Researcher: The binder covers a strand of the target and the helix and loops beside it. The target is an ImmA/IrrE family metallo-endopeptidase from Dermabacteraceae, possibly just one domain, and the binder is a 94-residue miniprotein.

Target: MECPLPLRTSGRRRRTHHPMTTTSLPDTWTGPTTNQLIDSATDAGLIVCWISPRHPRQAAYAHAGGIIWLRRDLTDAEARSLLAHELGHCYYGDDGPQPPDIEARAWRWAARLLITDGAYAMAERQVGPSVPGLAEHLHVTSEAVAAYQSILRRVA

Starting binder: LRVRLEPLERSRPGELRIEAEVRDPDGEIETLRRRLRLPDGLDPFEDPDDPIIVGFSVPADAEEVTFRVDAGLRVEVERLPSENGRIRYRLILR

Predicted complex (target, then binder):
């Protein structure tokens, strides 16, 4: 069964390329919260579970069961970023261990969801282009920021 | 919104079934059914001090939600703050 995520061939791409209508003030909208990502997962028929900090992986997508697992000890920035990353694996139908290019694809998908163009531009003006500073400012992991920057290099 | 909890017959070791049945104001019912495969050492039937927490959200206009979980676990339901026309729940399974 294909992943039922709402990122179908239309409409959804507006979140990653055309954020909400313009305003006269800097756009501080930083994409969906963790709760909004859980809502999206629920609407797609997925279950999000929080599991033991003893689990060796921080997060996983179990395709056969329609489940995303997150460790209970994640920070909110980590939970938000990893949940989006696992939704990316669901979107592409990735199952099992992934090579680096498939992981990078899922991170690029997550970055388009988590980081709006307006929020990125504002963050970069305030703290510069360094990945750790942007990650802290945008409330995401460094992987998400690096993936967003890789998208910019491809488009530029 | 009315919340009900019902047990399922316990599935085989290493698995946990979860159902969420939502009834809307028109009487239409939508049911989500999932089977969790529990990794070794992370089974709440064997270690109740290490719970699994399951998140759901339902439309705010729903009239009733029935959660069903395999028998033998203590199920605690927490309601989180509503947002975006959704009511969010966590099921704590131990």
């Amino acid at each position: 069964m294909e992943c039922p995520l709402p990122l179908r061939t239309s409409g959804r791409r507006r979140r990653t390329h055309h954020p909400m209508t313009t305003t006269s003030l800097p756009d501080t909208w930083t994409g969906p919260t963790t709760n909004q990502l859980i809502d999206s997962a629920t609407d797609a028929g997925l279950i999000v579970c929080w599991i033991s900090p003893r689990h060796p992986r921080q997060a996983a997508y179990a395709h056969a069961g329609g489940i995303i697992w997150l460790r209970r000890d994640l920070t909110d920035a980590e939970a938000r970023s990893l949940l989006a990353h696992e939704l990316g694996h669901c979107y592409y139908g990735d199952d099992g261990p992934q090579p680096p290019d498939i992981e990078a694809r899922a991170w690029r998908w997550a970055a388009r969801l988590l980081i709006t163009d307006g929020a990125y531009a504002m963050a970069e003006r305030q703290v510069g282009p360094s990945v750790p500073g942007l990650a802290e400012h945008l409330h995401v992991t460094s992987e998400a920021v690096a993936a967003y920057q890789s998208i910019l290099r491809r488009v530029a | 919104l009315r919340v009900r909890l019902e047990p399922l017959e316990r599935s085989r070791p290493g698995e946990l079934r979860i159902e969420a049945e939502v009834r809307d104001p028109d009487g239409e019912i939508e049911t989500l059914r999932r089977r969790l495969r529990l990794p070794d050492g992370l089974d709440p039937f064997e270690d109740p001090d290490d719970p699994i927490i399951v998140g759901f959200s339902v439309p705010a206009d729903a009239e009733e939600v029935t959660f069903r979980v395999d028998a033998g676990l203590r199920v605690e339901v927490e309601r989180l703050p509503s947002e975006n026309g959704r009511i969010r729940y966590r099921l704590i399974l131990r």

What kind of evidence do we have?

Modeller: Every structure and effect here comes from a computer prediction of the interface, with nothing measured in a lab. Each design is compared with the current lead, initially the starting binder.

Researcher: What happens with binder Ile52 to Met and Phe56 to Met? Ile52 grazes target Cys49 and Trp50, while Phe56 rests on target Ile47.

Modeller: The modelled interface deteriorates. Met52 reaches target Trp69, but Met56 finds no lasting partner. Losing the ring against target Ile47 may be the cost, though the mutations are not separated.

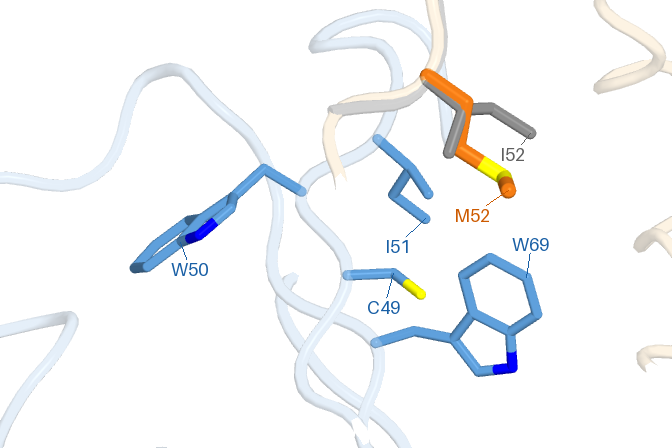
Ile52 to Met near target Cys49, Trp50, Ile51 and Trp69, with the old side chain gray, the new one orange and target residues blue. In every panel, a dashed line is a polar contact in that particular model; the text counts only contacts that most of the models share.

Researcher: And binder Leu38 to Tyr? That loop leucine only brushes target Trp69.

Modeller: It is predicted to bind far worse. Tyrosine gets no better hold on that tryptophan, and the backbone of binder Gly41 loses its hydrogen bond to target Arg54. The larger ring may disturb the loop.

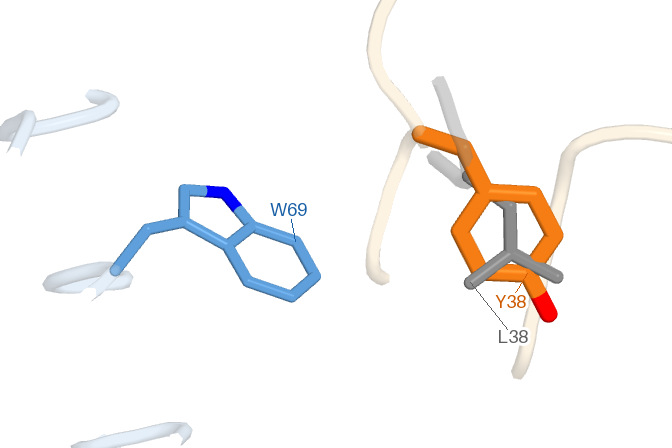
Leu38 to Tyr beside target Trp69.

Researcher: What about binder Arg34 to Ile with Arg86 to Asn? Arg34 hydrogen-bonds to the backbone of target Gly45 and lies against target Ile47. Arg86 leans on target Asp39 and forms a salt bridge with target Asp43.

Modeller: This design underperforms badly in silico, and its placement is too uncertain to describe new contacts. Isoleucine cannot donate a side-chain hydrogen bond and asparagine has no charge, so either loss could matter.

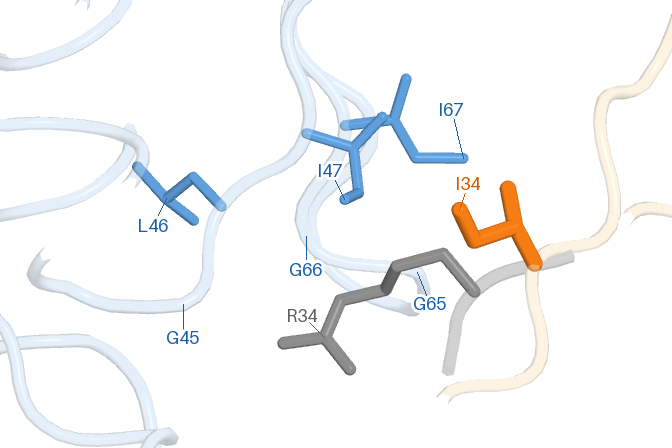
Arg34 to Ile near target Gly45, Ile47, Gly66 and Ile67.

Researcher: Binder Gly55 pairs its backbone with target Val48. What does Gly55 to Ser do?

Modeller: The modelled interface improves, making this the current lead. Serine keeps the pairing, touches target Ile38 and hydrogen-bonds to target Trp50. It probably fills a small gap with a useful hydroxyl, and serine also suits a strand better than glycine does.

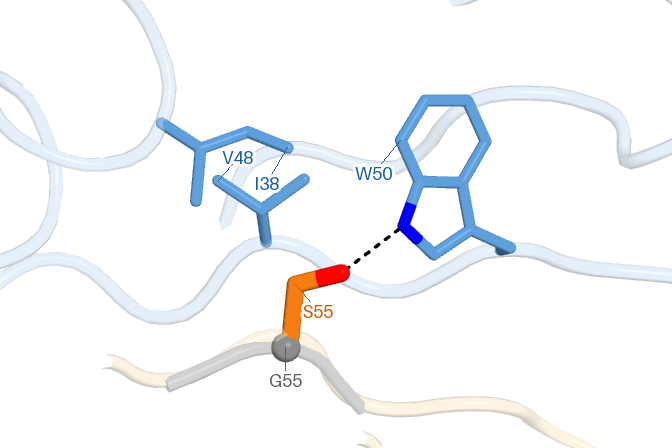
Gly55 to Ser with target Ile38, Val48 and Trp50.

Researcher: How does binder Leu38 to Tyr fare on this lead, where the leucine has no persistent target contact?

Modeller: It is a much poorer predicted binder. Tyrosine finds no partner either, and the bond from binder Gly41 to target Arg54 disappears again. Any effect is presumably indirect.

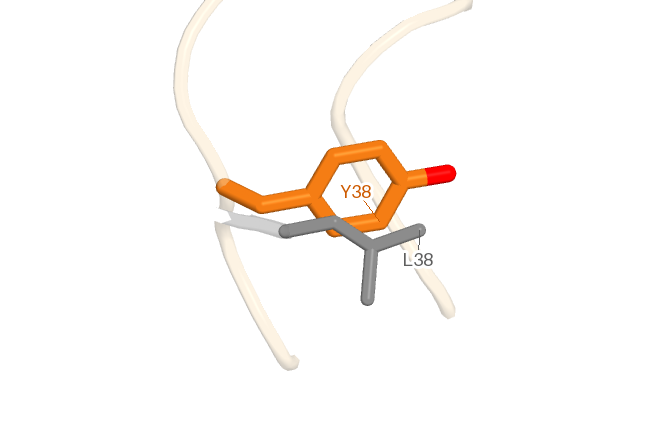
Leu38 to Tyr, with no target residue close enough to draw.

Researcher: Take binder Arg37 to Ile with Arg88 to Lys. Arg37 skims target Trp69. Arg88 contacts target Asn35, hydrogen-bonds to its backbone and forms a salt bridge with target Asp39.

Modeller: The pair is predicted to destabilize the complex. Ile37 stays marginal, and Lys88 keeps the salt bridge but loses the backbone bond. Binder Arg86 also loses a salt bridge to target Asp39. A thinner polar network might explain it, but neither mutation is isolated.

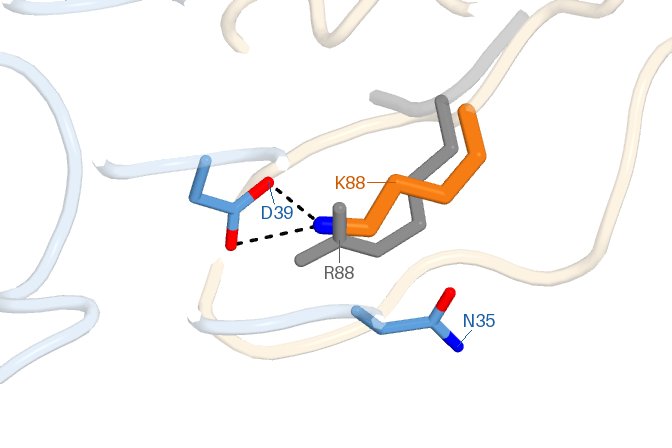
Arg88 to Lys beside target Asn35 and Asp39.

Researcher: What of binder Phe56 to Tyr with Asn84 to Asp? Phe56 now sits against target Thr42, and Asn84 is at the fringe of target Gln36 and Asp39.

Modeller: This design outperforms the current lead in silico and replaces it. Tyr56 keeps the threonine contact, while Asp84 hydrogen-bonds to target Gln36, despite lying near the like charge of target Asp39. The new bond may help, but the credit belongs to the pair.

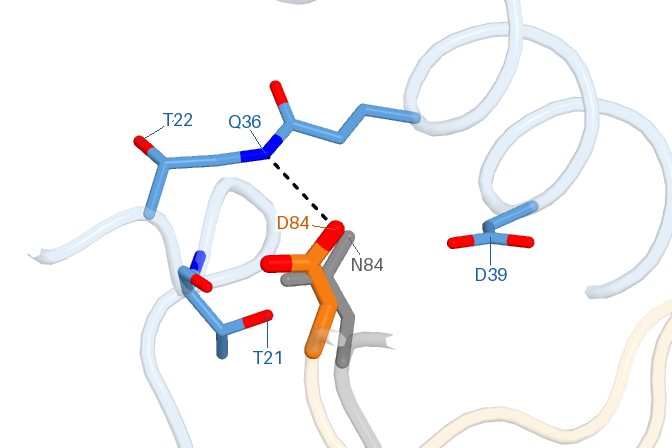
Asn84 to Asp with target Thr21, Thr22, Gln36 and Asp39.

Researcher: And binder Leu38 to Tyr in this background? The leucine still has no stable partner.

Modeller: Predicted binding is essentially unchanged, and the lead stays. Tyrosine makes no steady contact, and binder Gly41 again loses its bond to target Arg54, so that loss alone cannot account for the earlier drops. The contacts don't explain the difference.

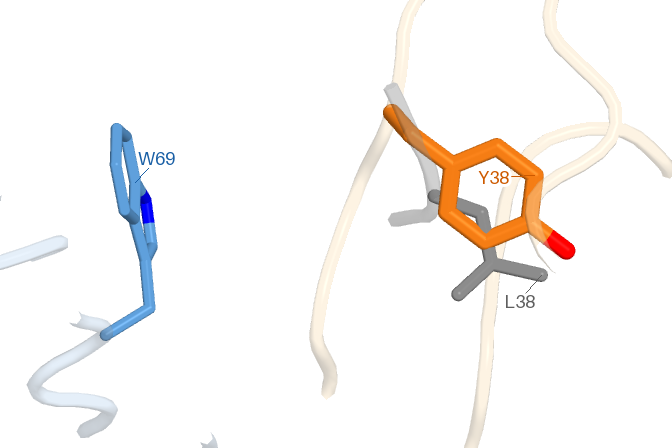
Leu38 to Tyr near target Trp69.

Researcher: Consider binder Leu36 to Phe, Ser57 to Ala and Arg88 to Met. Leu36 nestles against target Cys49, Ile67 and Trp69. Ser57 hydrogen-bonds to target Asp39, and Arg88 pairs with that same aspartate while touching target Asn35.

Modeller: The modelled interface deteriorates sharply. Phe36 loses the tryptophan, Ala57 merely touches the aspartate, and Met88 lies against target Asn35 and Ile38. Binder Arg86 loses its bridge to target Asp39 too. Stripping polar partners from that carboxylate is a likely cost, though the phenylalanine may contribute.

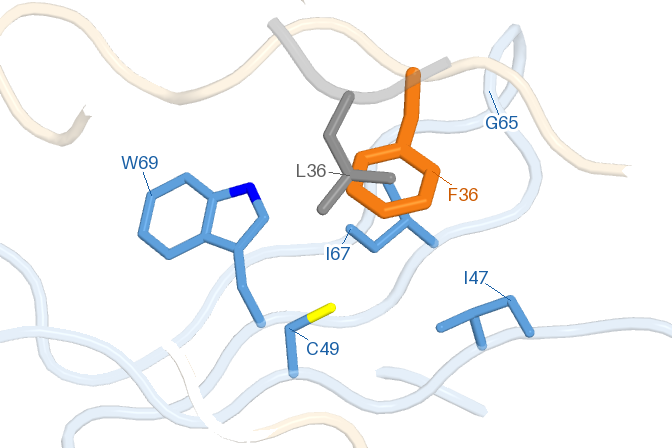
Leu36 to Phe among target Ile47, Cys49, Ile67 and Trp69.

Researcher: What about binder Ile52 to Thr, Ile53 to Val and Val54 to Leu? Ile53 pairs its backbone with target Trp50 and lies against that residue and target Arg72. Ile52 lightly touches target Cys49 and Trp50, and Val54 grazes target Ile47 through Cys49.

Modeller: They are predicted to bind worse together. Leu54 gains firmer contact with target Ile47 and Cys49, and Thr52 remains peripheral. Val53 keeps the pairing but loses target Arg72, which also slips from binder Pro51. Reduced packing around that arginine may outweigh the gain.

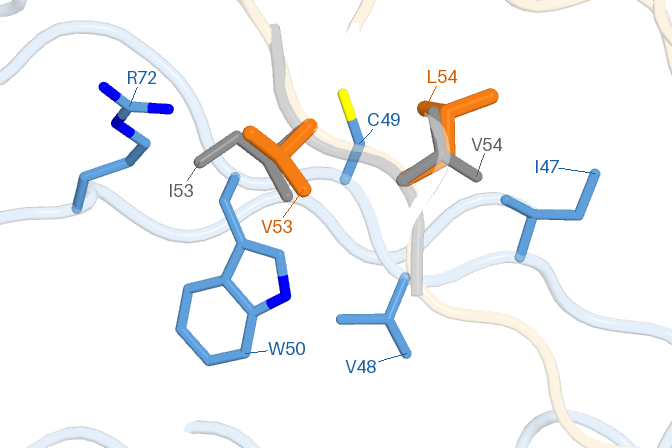
Ile53 to Val and Val54 to Leu with target Ile47, Cys49, Trp50 and Arg72.

Researcher: And binder Ser55 to His? The serine pairs with target Val48, touches target Ile38 and hydrogen-bonds to target Trp50.

Modeller: That is a poorer predicted binder. Histidine keeps the pairing and presses against both the isoleucine and the tryptophan, but the hydrogen bond to the latter is gone. With glycine also behind serine, the site seems to prefer a small hydrogen-bonding side chain.

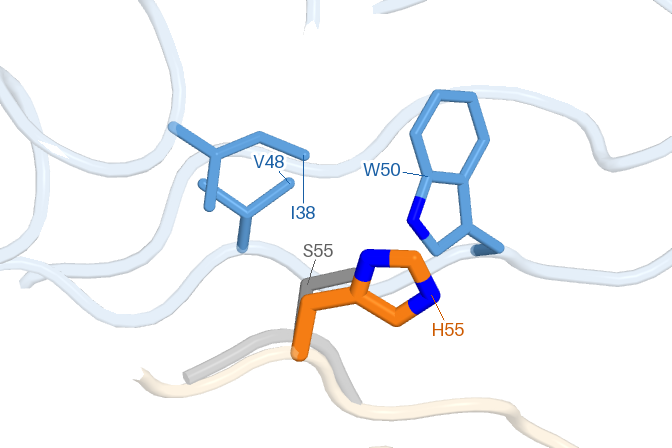
Ser55 to His with target Ile38, Val48 and Trp50.

Researcher: Binder Ser57 hydrogen-bonds to target Asp39. What follows from Ser57 to Glu?

Modeller: It is predicted to destabilize the complex severely. Glutamate touches target Thr42 but brings a negative charge close to target Asp39 and Asp43. Repulsion in place of a hydrogen bond is the likely cause.

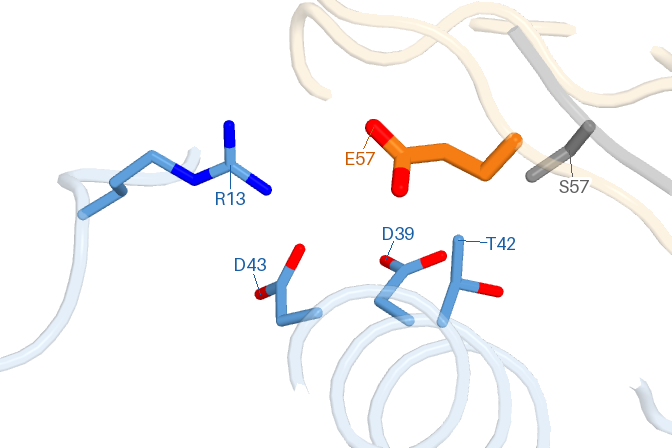
Ser57 to Glu near target Asp39, Thr42 and Asp43.

Researcher: What about binder Arg88 to Asn on its own? The arginine contacts target Asn35 and makes its salt bridge to target Asp39.

Modeller: It performs about equally in silico, so the lead is retained. Asn88 keeps the first contact and hydrogen-bonds to the aspartate, while binder Ser57 adds contact with target Thr42. A positive charge at this position appears dispensable here.

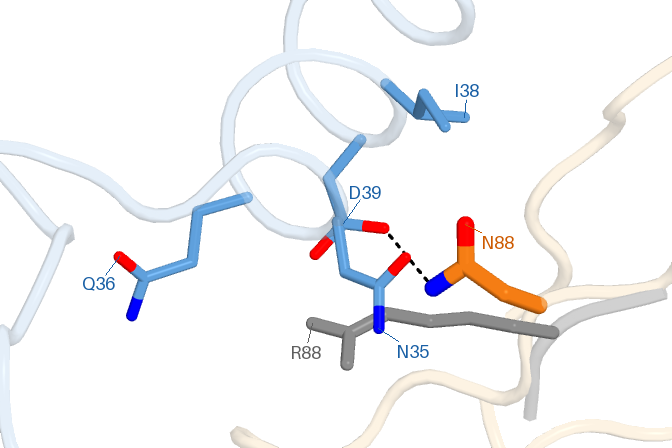
Arg88 to Asn with target Asn35, Gln36, Ile38 and Asp39.

Researcher: How about binder Asp43 to Pro, Pro44 to Leu and Ile52 to Val? The two loop residues have no regular target contact, and Ile52 just brushes target Cys49 and Trp50.

Modeller: The combination is predicted to bind better and becomes the current lead. Pro43 and Leu44 stay off the target, and Val52 only skims target Trp50 and Arg72. However, binder Leu38 now settles against target His55 and Trp69, while binder Gly41 releases target Arg54. The loop may be reshaped, though no single mutation can be credited.

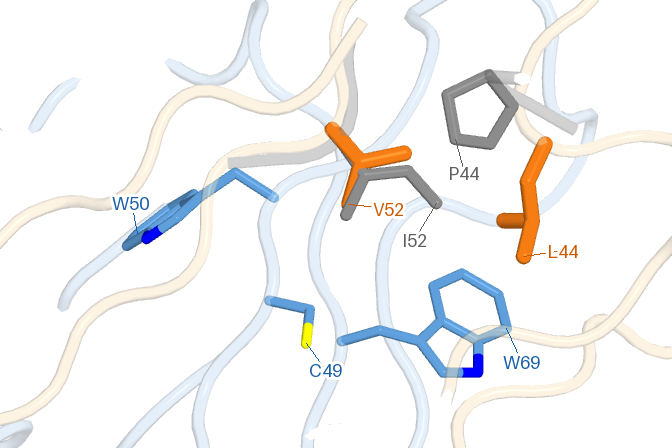
Ile52 to Val and Pro44 to Leu near target Cys49, Trp50 and Trp69.

Researcher: Take binder Leu32 to Ala, Leu36 to Phe and Arg88 to Asn. Leu32 covers target Gly45 and Ile47, Leu36 meets target Cys49, Ile67 and Trp69, and Arg88 engages target Asn35 and Asp39.

Modeller: This design underperforms in silico. Ala32 loses its contacts, Phe36 keeps the same partners, and Asn88 hydrogen-bonds to the aspartate. Binder Arg35 also loses its backbone pairing with target Gly65. Since Asn88 alone is neutral on the previous lead, suspicion falls on the other two mutations.

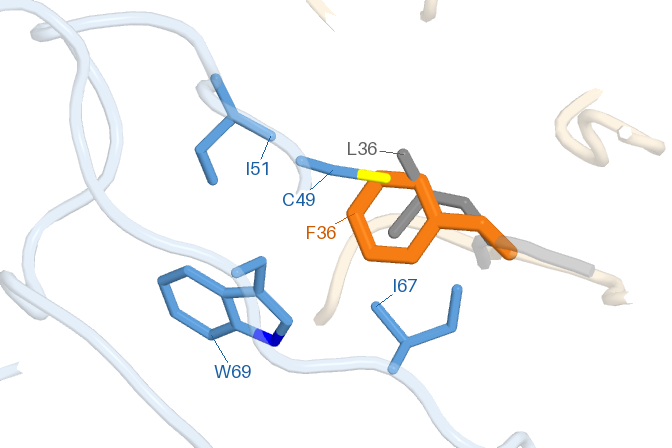
Leu36 to Phe with target Cys49, Ile51, Ile67 and Trp69, the old binder laid onto the new pose.

Researcher: Binder Leu38 now lies against target Ile51, His55 and Trp69. What does Leu38 to Glu do?

Modeller: The modelled interface holds about level, and the lead stands. Glutamate gives up those contacts, but binder Asp40 gains a salt bridge to target Arg57 and binder Leu44 reaches target Ile51. These may compensate, which suggests the leucine's packing is replaceable.

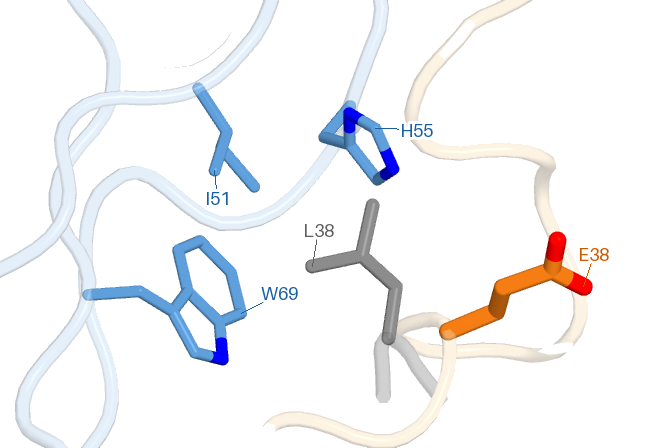
Leu38 to Glu near target Ile51, His55 and Trp69.

Researcher: And binder Leu42 to Phe, Val52 to Leu and Arg88 to His? Leu42 rests on target His55, Val52 grazes target Trp50 and Arg72, and Arg88 still engages target Asn35 and Asp39.

Modeller: This is a far poorer predicted binder, and it shifts on the target. Phe42 adds target Ser52, Leu52 reaches target Ile51 and Trp69, and His88 hydrogen-bonds to target Asp39 and the backbone of target Asn35. Meanwhile binder Arg35 unpairs from target Gly65. The larger hydrophobic side chains may push the binder out of place, but the effects cannot be separated.

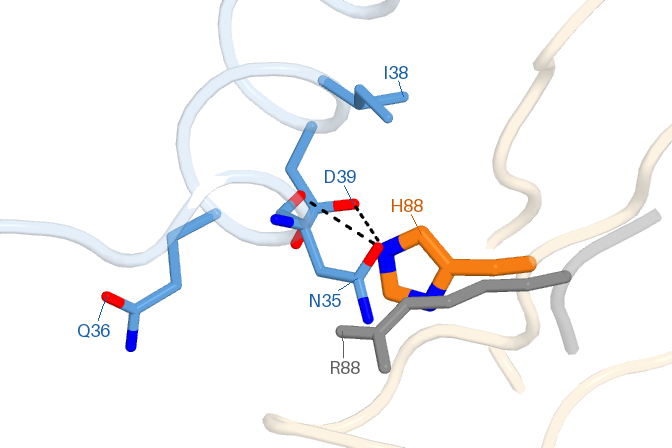
Arg88 to His with target Asn35, Gln36, Ile38 and Asp39.

Researcher: Which design comes out best overall?

Modeller: The one carrying Asp43 to Pro, Pro44 to Leu, Ile52 to Val, Gly55 to Ser, Phe56 to Tyr and Asn84 to Asp. It is predicted to bind far better than the start, with a confidently modelled interface.

Its sequence: LRVRLEPLERSRPGELRIEAEVRDPDGEIETLRRRLRLPDGLPLFEDPDDPVIVSYSVPADAEEVTFRVDAGLRVEVERLPSEDGRIRYRLILR

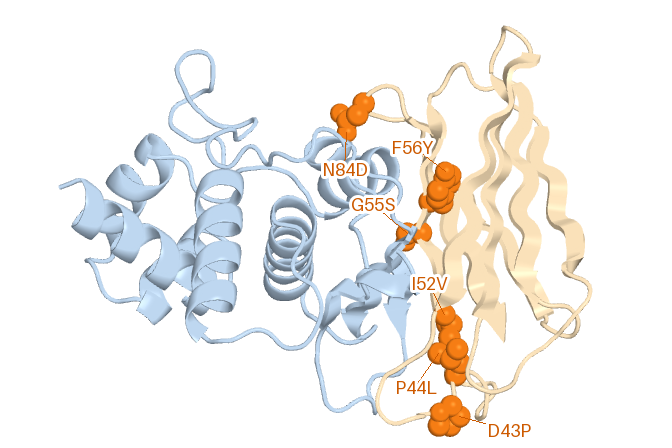
The whole final complex, with the target pale blue, the binder pale orange and side chains that differ from the start as orange spheres.

Researcher: So what does this target want from a binder?

Modeller: The predictions favor backbone pairing, with binder Ile53 and Ser55 along target Trp50 and Val48, and binder Arg35 against target Gly65. Position 55 does best with a small hydroxyl side chain. Binder Leu32, Leu36, Ile53 and Tyr56 supply hydrophobic cover for target Ile47, Cys49, Trp50, Ile67 and Trp69, though their individual importance remains uncertain.

At the edges, the best model has binder Arg34 bonding to the backbone of target Gly45, and binder Asp50 pairing with target Arg54 and Arg72. Acidic target Asp39 and Asp43 appear to want donors or positive charges: binder Ser57, Arg86, and arginine or asparagine at 88. Binder Asp84 is accommodated nearby, bonding to target Gln36.

The predictions argue against glutamate at binder position 57, histidine at 55 and removing polar partners of those aspartates together. Tyrosine at 38 never helps, and phenylalanine at 36 and methionine or leucine at 52 appear only in poorer combinations, so extra bulk at those positions deserves caution.